Side-chain swaps in a minibinder against a DUF4365 protein

The target was a DUF4365 domain-containing protein from Actinomycetota.

Target sequence: MDPFRLREFDAQLDYWLKQGYQIMADEVEGEIRLTVVFVARAGQSGKEREQLFWPLVPETLSMLTRRGIVVSRPRT

Starting minibinder sequence: MNIERLSIAEQERILRRVLPRLERSARERRQFLFPFAAFADQGDPEGAEEILRRVLEESPEAARELARQ

Predicted complex (target, then binder):
Amino acid sequence: MDPFRLREFDAQLDYWLKQGYQIMADEVEGEIRLTVVFVARAGQSGKEREQLFWPLVPETLSMLTRRGIVVSRPRT
Amino acid sequence: MNIERLSIAEQERILRRVLPRLERSARERRQFLFPFAAFADQGDPEGAEEILRRVLEESPEAARELARQ
Repeated sequence: MDPFRLREFDAQLDYWLKQGYQIMADEVEGEIRLTVVFVARAGQSGKEREQLFWPLVPETLSMLTRRGIVVSRPRT
Repeated sequence: MNIERLSIAEQERILRRVLPRLERSARERRQFLFPFAAFADQGDPEGAEEILRRVLEESPEAARELARQ
């Protein structure tokens, strides 16, 4: 995996959590699907969501686990 | 363009001028802004610079226009 992509992932997680955004993660077809829920400033009623796909590797899992984010699995 | 000589604020201005020219949705363009903002907030100019460089590589036309300035 591109080392810069790992730095990017690590930095984004810190930034999103600092902003108060919710981060959820699940496994989709061997990848991590992140759902980031952006809370509108100033009491806006709408919430925006972004869905991002990241490689499912020990490094990305570790970055999520360190921050208390569990990757949900649809498996039996 | 030698973007590493630019301040973070100058890099952000360029990023915001180039992003609308990409063949991407508004949501996809935010995928460049978020990591740029993250790197800037954390005092990581090398990371911020790399985001801008990758955006300019996606739109060579916009990069050429900015170089003329």

All structures, and all verdicts on whether a swap helped, hurt or left binding alone, were computed rather than measured.

The first mutant combined R27A and F34A in the binder's second helix, and it ranked about level with the start. Arg27 had formed a salt bridge with target Glu50, and Phe34 had rested against target Trp16 and Phe38. The alanines gave up all of this, leaving only a graze between Ala34 and target Gln12. Those contacts apparently contributed little in the starting design, which remained the running best.

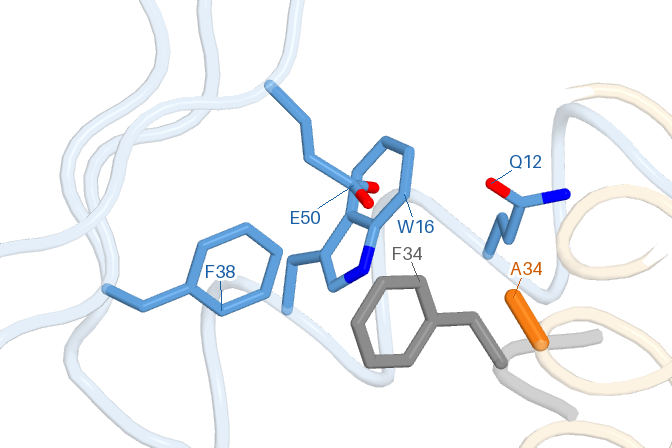
F34A, with the old side chain in gray, the new one in orange, and target Gln12, Trp16, Phe38 and Glu50 in blue. Throughout, dashed lines are the polar contacts of just the one model drawn; a bond that most other predictions lack is treated as absent in the text.

E50D, in the third helix, left predicted affinity essentially unchanged. Shorter by one carbon, the aspartate no longer lay against target Phe4. Binder Arg54 also left Phe4 and traded its salt bridge with target Asp2 for one with Glu8, while binder Ala38 picked up target Gln12. The gains may have offset the losses, and the swap was not kept.

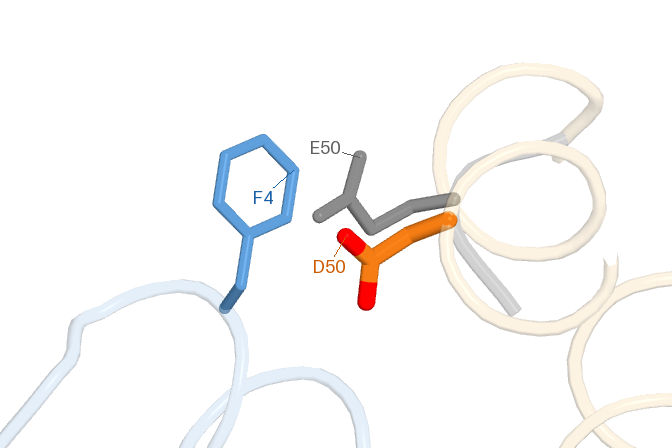
E50D beside target Phe4.

Pairing F34A with A37R also made no real difference to the ranking, so the start stayed in place. Position 34 again lost its aromatic packing, and binder Pro35 came away from target Gln12. Ala37 had sat against target Tyr15, which the much longer arginine only brushed.

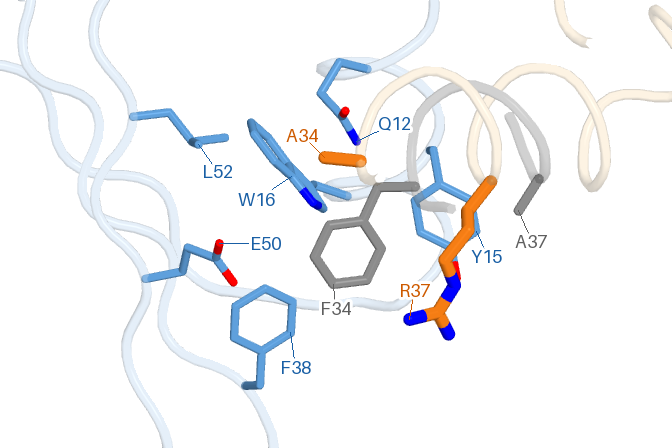
F34A and A37R near target Gln12, Tyr15, Trp16 and Phe38.

Q31N with F34Y ranked higher and became the running best. Tyr34 kept the phenylalanine's contacts with target Trp16 and Phe38 and added Gln12, Glu50 and Leu52. Asn31 only skimmed target Leu52, where the glutamine had packed, and binder Ala37 lost target Tyr15. A ring with a polar tip plausibly suits this mix of greasy and polar residues, although the two swaps were not tested separately.

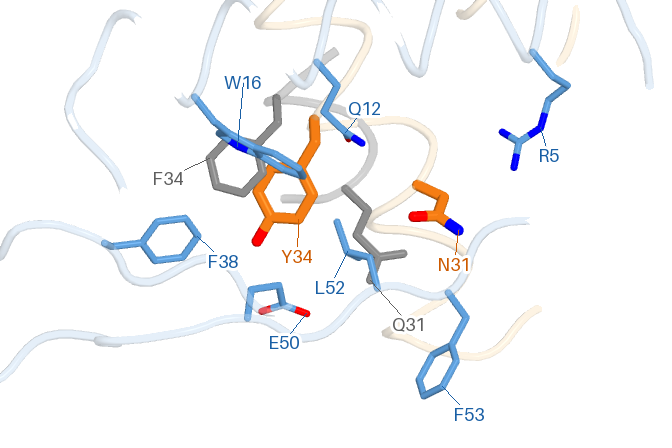
F34Y and Q31N among target Gln12, Trp16, Phe38, Glu50 and Leu52.

The next mutant, Q42K with E50H, was expected to reduce affinity. In the second helix, Gln42 had hydrogen-bonded to the backbone of target Ala11, and the lysine lost that bond. His50 still met target Phe4, but binder Arg54 let go of target Asp2 and Phe4 and ended up near the like charge of target Arg5. Binder Tyr34 also lost target Gln12. The missing hydrogen bond and the repulsion could both have contributed.

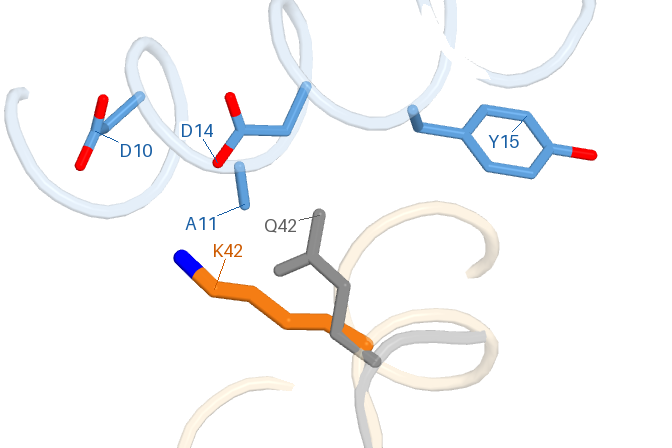
Q42K near target Asp10, Ala11, Asp14 and Tyr15.

D44I ranked far lower than the running best. From the loop between the second and third helices, Asp44 had made a salt bridge with target Arg7. Isoleucine has no charge to offer an arginine, and the mutant could not be placed reliably on the target. Since this was a lone swap, it suggests that the aspartate matters, through its charge, its effect on the loop's shape, or both.

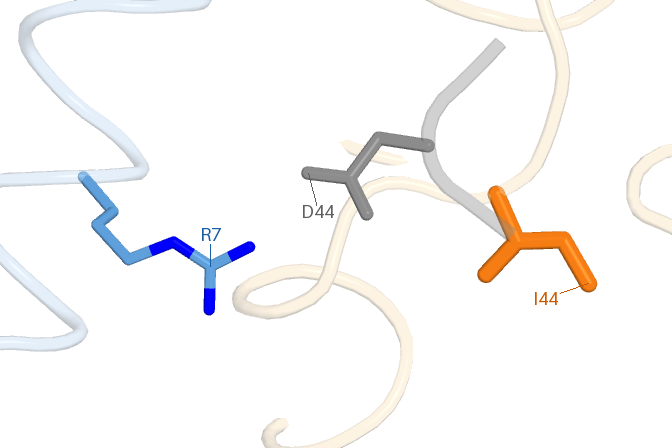
D44I laid onto the earlier design's pose, beside target Arg7.

A large drop in predicted affinity followed F39D. Phe39, in the second helix, had nestled among target Phe4, Arg7, Glu8 and Ala11, and with aspartate there the binder had no dependable binding position. A small, charged group is probably a poor substitute for a ring that can cover both hydrophobic residues and the carbon stems of charged ones.

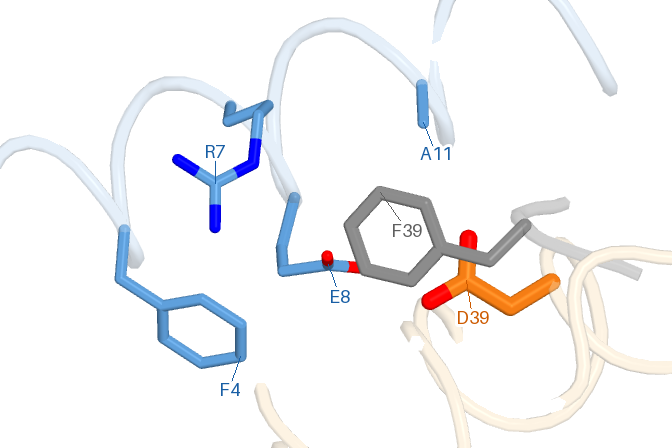
F39D among target Phe4, Arg7, Glu8 and Ala11.

The triple mutant R27V, G47E and R54W ranked much lower. In the running best, Arg27 had leaned on target Phe53, Gly47 had lain just within reach of target Phe4 and Arg7, and Arg54 had paired with target Asp2 while covering Phe4. No trustworthy complex emerged for the mutant. Lost arginine contacts and crowding at position 47 are both possible causes.

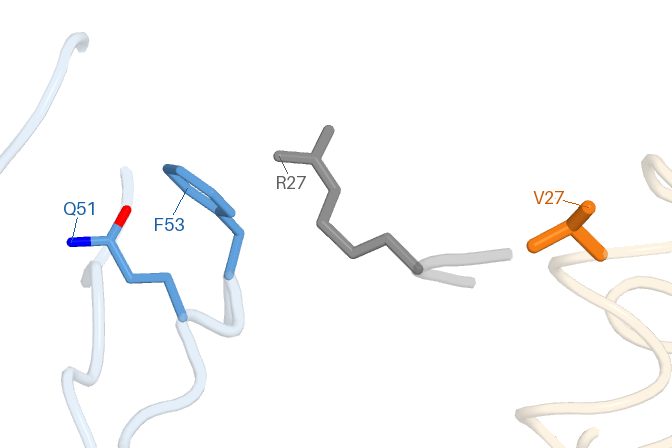
R27V laid onto the earlier design's pose, near target Gln51 and Phe53.

On its own, E50W was expected to reduce affinity sharply. The tryptophan reached target Arg5 and Glu8 as well as Phe4, but the binder shifted. Its Tyr34 lost target Gln12 and Trp16, its Arg27 moved from target Phe53 to target Glu50, and its Ala37 regained target Tyr15. Given that the smaller aspartate had been tolerated here, the bulky ring may have won its local contacts by pushing the rest of the interface out of place.

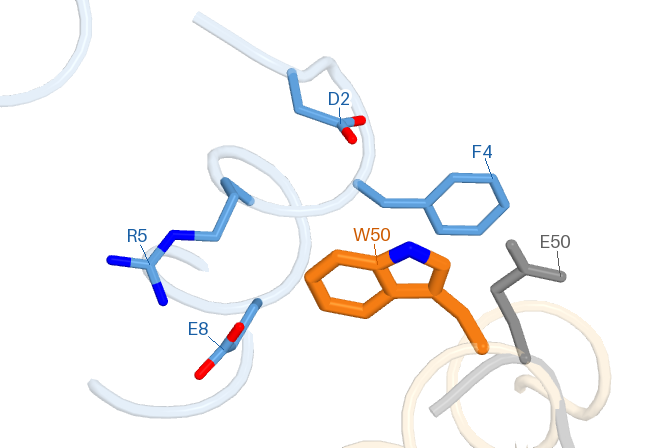
E50W with target Asp2, Phe4, Arg5 and Glu8.

Together, P35G, I51T and E58L were expected to enhance affinity, and all three were carried forward. Gly35 hardly met target Glu8 and Gln12, where the proline had packed. In the third helix, Thr51 eased away from target Phe4, and position 58 had no lasting target contact before or after. The gains came elsewhere: binder Asn31 formed hydrogen bonds with target Gln12, including through the backbone, and binder Ala38 took over from Tyr34 in packing against that glutamine. Removing a proline may have let the second helix settle, but no mutant isolated that effect.

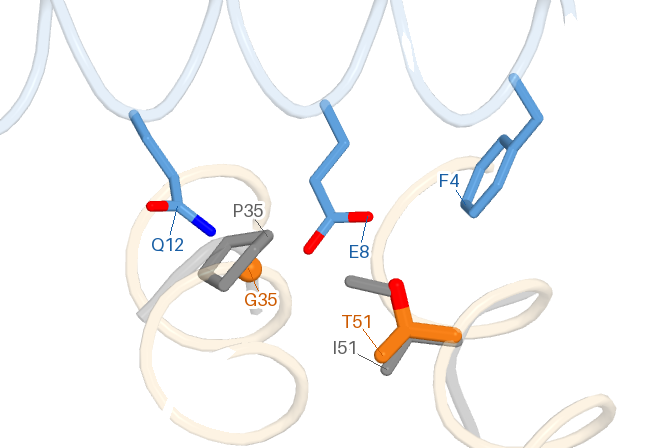
P35G and I51T near target Phe4, Glu8 and Gln12.

P45H ranked higher and joined the running best. The position lies at the start of the third helix, where neither proline nor histidine made steady contact with the target. The contacts do not explain this result.

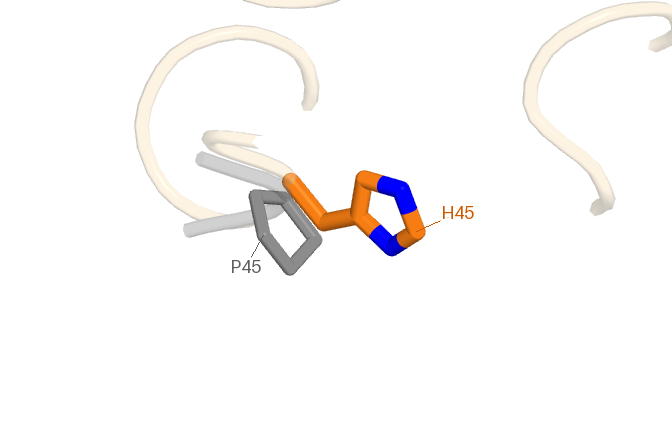
P45H, with no target residue close enough to be drawn.

With R27E, Y34R and E46A, the design fell far down the ranking. Arg27 had by now been bridging to target Glu31 and resting on Phe53, and the charge reversal removed both contacts. Arg34 made a salt bridge with target Glu50 but gave up the tyrosine's packing on Trp16, Glu50 and Leu52. Binder Arg30 and Asn31 lost backbone hydrogen bonds too, while position 46 still only grazed target Arg7. The new charge pair seems to have been poor compensation.

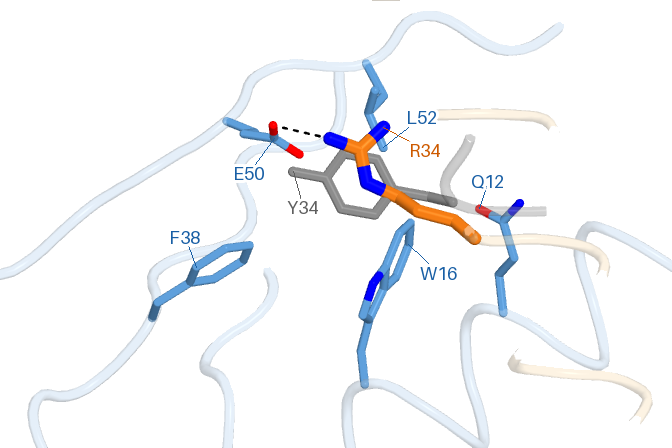
Y34R among target Gln12, Trp16, Phe38, Glu50 and Leu52.

R30I plus L66V raised predicted affinity, giving a new running best. In the second helix, Ile30 kept the arginine's packing against target Glu50 but lost both the salt bridge to it and a hydrogen bond to the backbone of target Gln51. Position 66, in the fourth helix, stayed out of the interface. The contacts offer no clear reason for the gain, though they suggest that Arg30's polar bonds were dispensable.

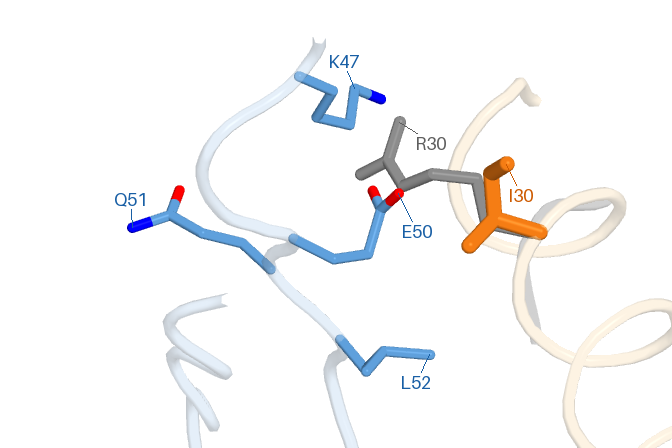
R30I near target Lys47, Glu50, Gln51 and Leu52.

The mutant carrying N31Q and G47F ranked lower. Gln31 hydrogen-bonded to target Glu8 and Gln12, but lacked the asparagine's backbone hydrogen bond with Gln12 and its packing on target Leu52 and Trp54. Phe47 added packing against target Phe4 and Arg7, and binder Ile30 gained target Leu52, yet these did not rescue the design. The shorter amide may fit position 31 better, or the ring at 47 may carry a cost of its own.

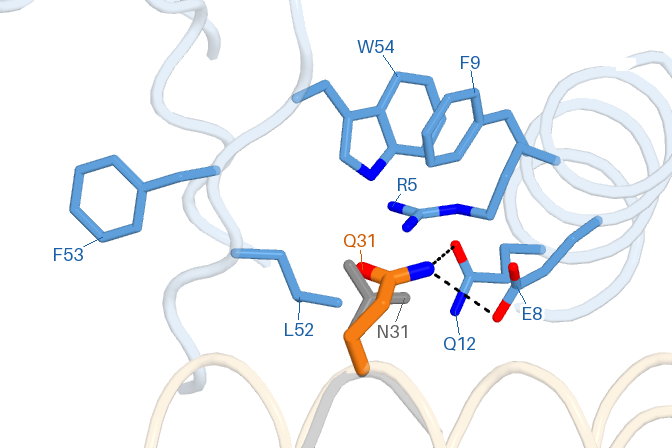
N31Q among target Glu8, Gln12, Leu52 and Trp54.

Combining N31D, D44A and E46D was expected to reduce affinity greatly. The swaps replaced the amide that bonded to target Gln12, removed the charge that paired with target Arg7, and shortened a side chain at the edge of the interface. No convincing bound arrangement remained. The result agreed with D44I, though the blame cannot be pinned on position 44 alone.

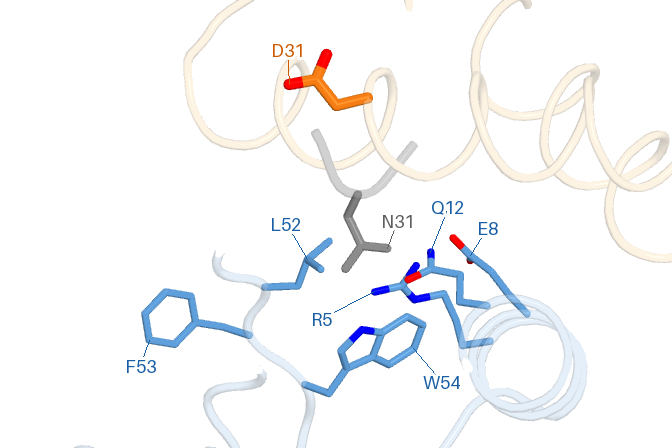
N31D laid onto the earlier design's pose, near target Glu8, Gln12, Leu52 and Trp54.

E46Y with R54F ranked far below the running best. Glu46 had scarcely touched target Arg7, whereas Arg54 had held both Asp2 and Phe4 of the target, and phenylalanine cannot replace a salt bridge. The mutant's position on the target was uncertain. R54F is the likelier culprit, but the E50D mutant had lost the same contacts harmlessly, perhaps because its arginine could still find another acidic partner.

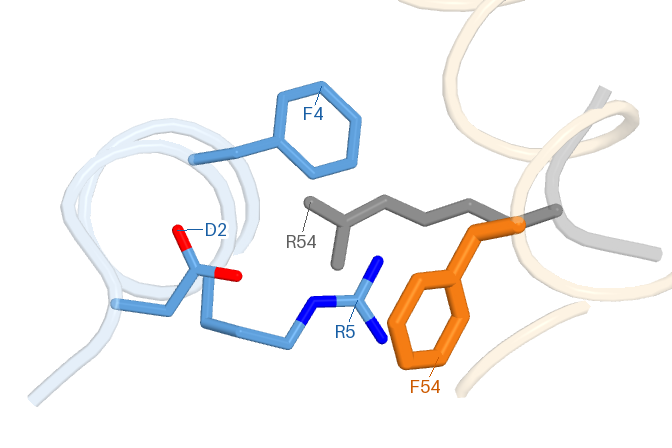
R54F beside target Asp2, Phe4 and Arg5.

Predicted affinity fell steeply when N31D, Y34A and A37R were combined. Asp31 lost the hydrogen bonds to target Gln12, Ala34 no longer reached target Trp16 or Glu50, and Arg37 only brushed target Tyr15. Alanine at 34 and arginine at 37 had been tolerated together in the starting design. That points toward N31D, or toward the improved interface having come to rely on Tyr34.

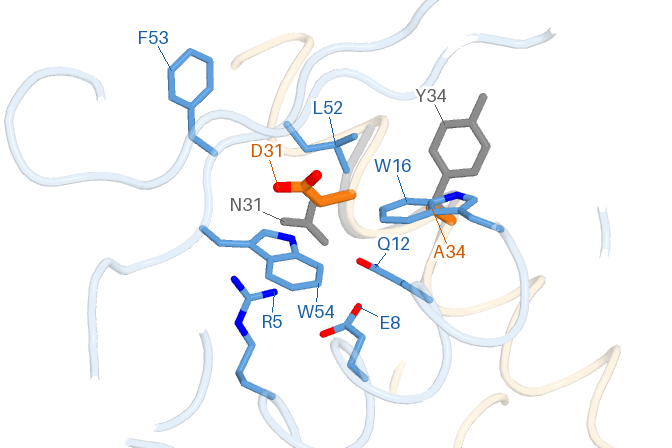
N31D and Y34A near target Glu8, Gln12, Trp16 and Leu52.

G35V and D41E, both in the second helix, gave a mutant that ranked lower. Val35 gained packing on target Glu8 and Trp54, while Glu41 stayed against target Tyr15 but lost the aspartate's salt bridge with Lys18. Binder Tyr34 found a hydrogen bond to target Glu50, but binder Ile30, Asn31 and Ala37 each lost some hold on the target. The valine may have propped the helix away, or the longer acid may have been badly placed for the lysine.

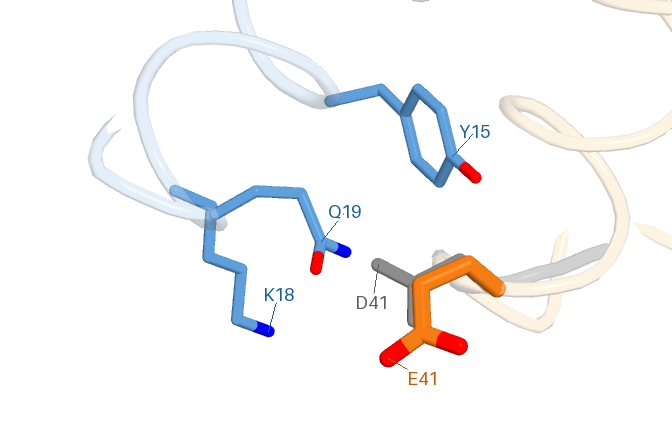
D41E near target Tyr15, Lys18 and Gln19.

The best design overall carried R30I, Q31N, F34Y, P35G, P45H, I51T, E58L and L66V. It ranked far higher than the start, and its interface was predicted with confidence.

Final sequence: MNIERLSIAEQERILRRVLPRLERSARERINFLYGFAAFADQGDHEGAEETLRRVLELSPEAAREVARQ

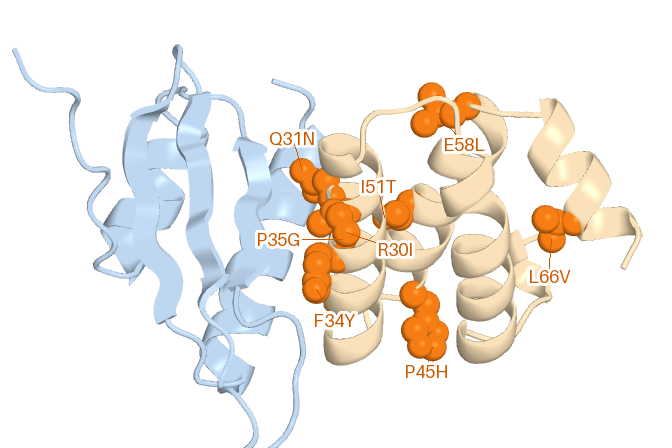
The final complex, with the target in pale blue, the binder in pale orange, and side chains that differ from the start as orange spheres.

Against this target, the predictions favor a binder whose second helix and following loop carry most of the interface. The clearest evidence, from single swaps, supports an aromatic ring at binder position 39, set among target Phe4, Arg7, Glu8 and Ala11, and an aspartate at 44 facing target Arg7.

Combined swaps point less directly to asparagine at 31 for hydrogen bonds with target Gln12, tyrosine at 34 against target Trp16 and Glu50, and glycine at 35. They also favor keeping binder Gln42 on the backbone of target Ala11 and matching the target's charges, with binder Arg27, Asp41 and Arg54 opposite target Glu31, Lys18 and Asp2, respectively. At binder position 30, hydrophobic packing appears to be enough.

The predictions disfavor aspartate at 39, loss of the acid at 44 and a side chain as large as tryptophan at binder position 50. With less certainty, they also argue against aspartate at 31 and aromatic rings at 54. Added bulk deserves caution in general, since mutants with larger residues at 35, 47 or 50 gained local contacts and still ranked lower.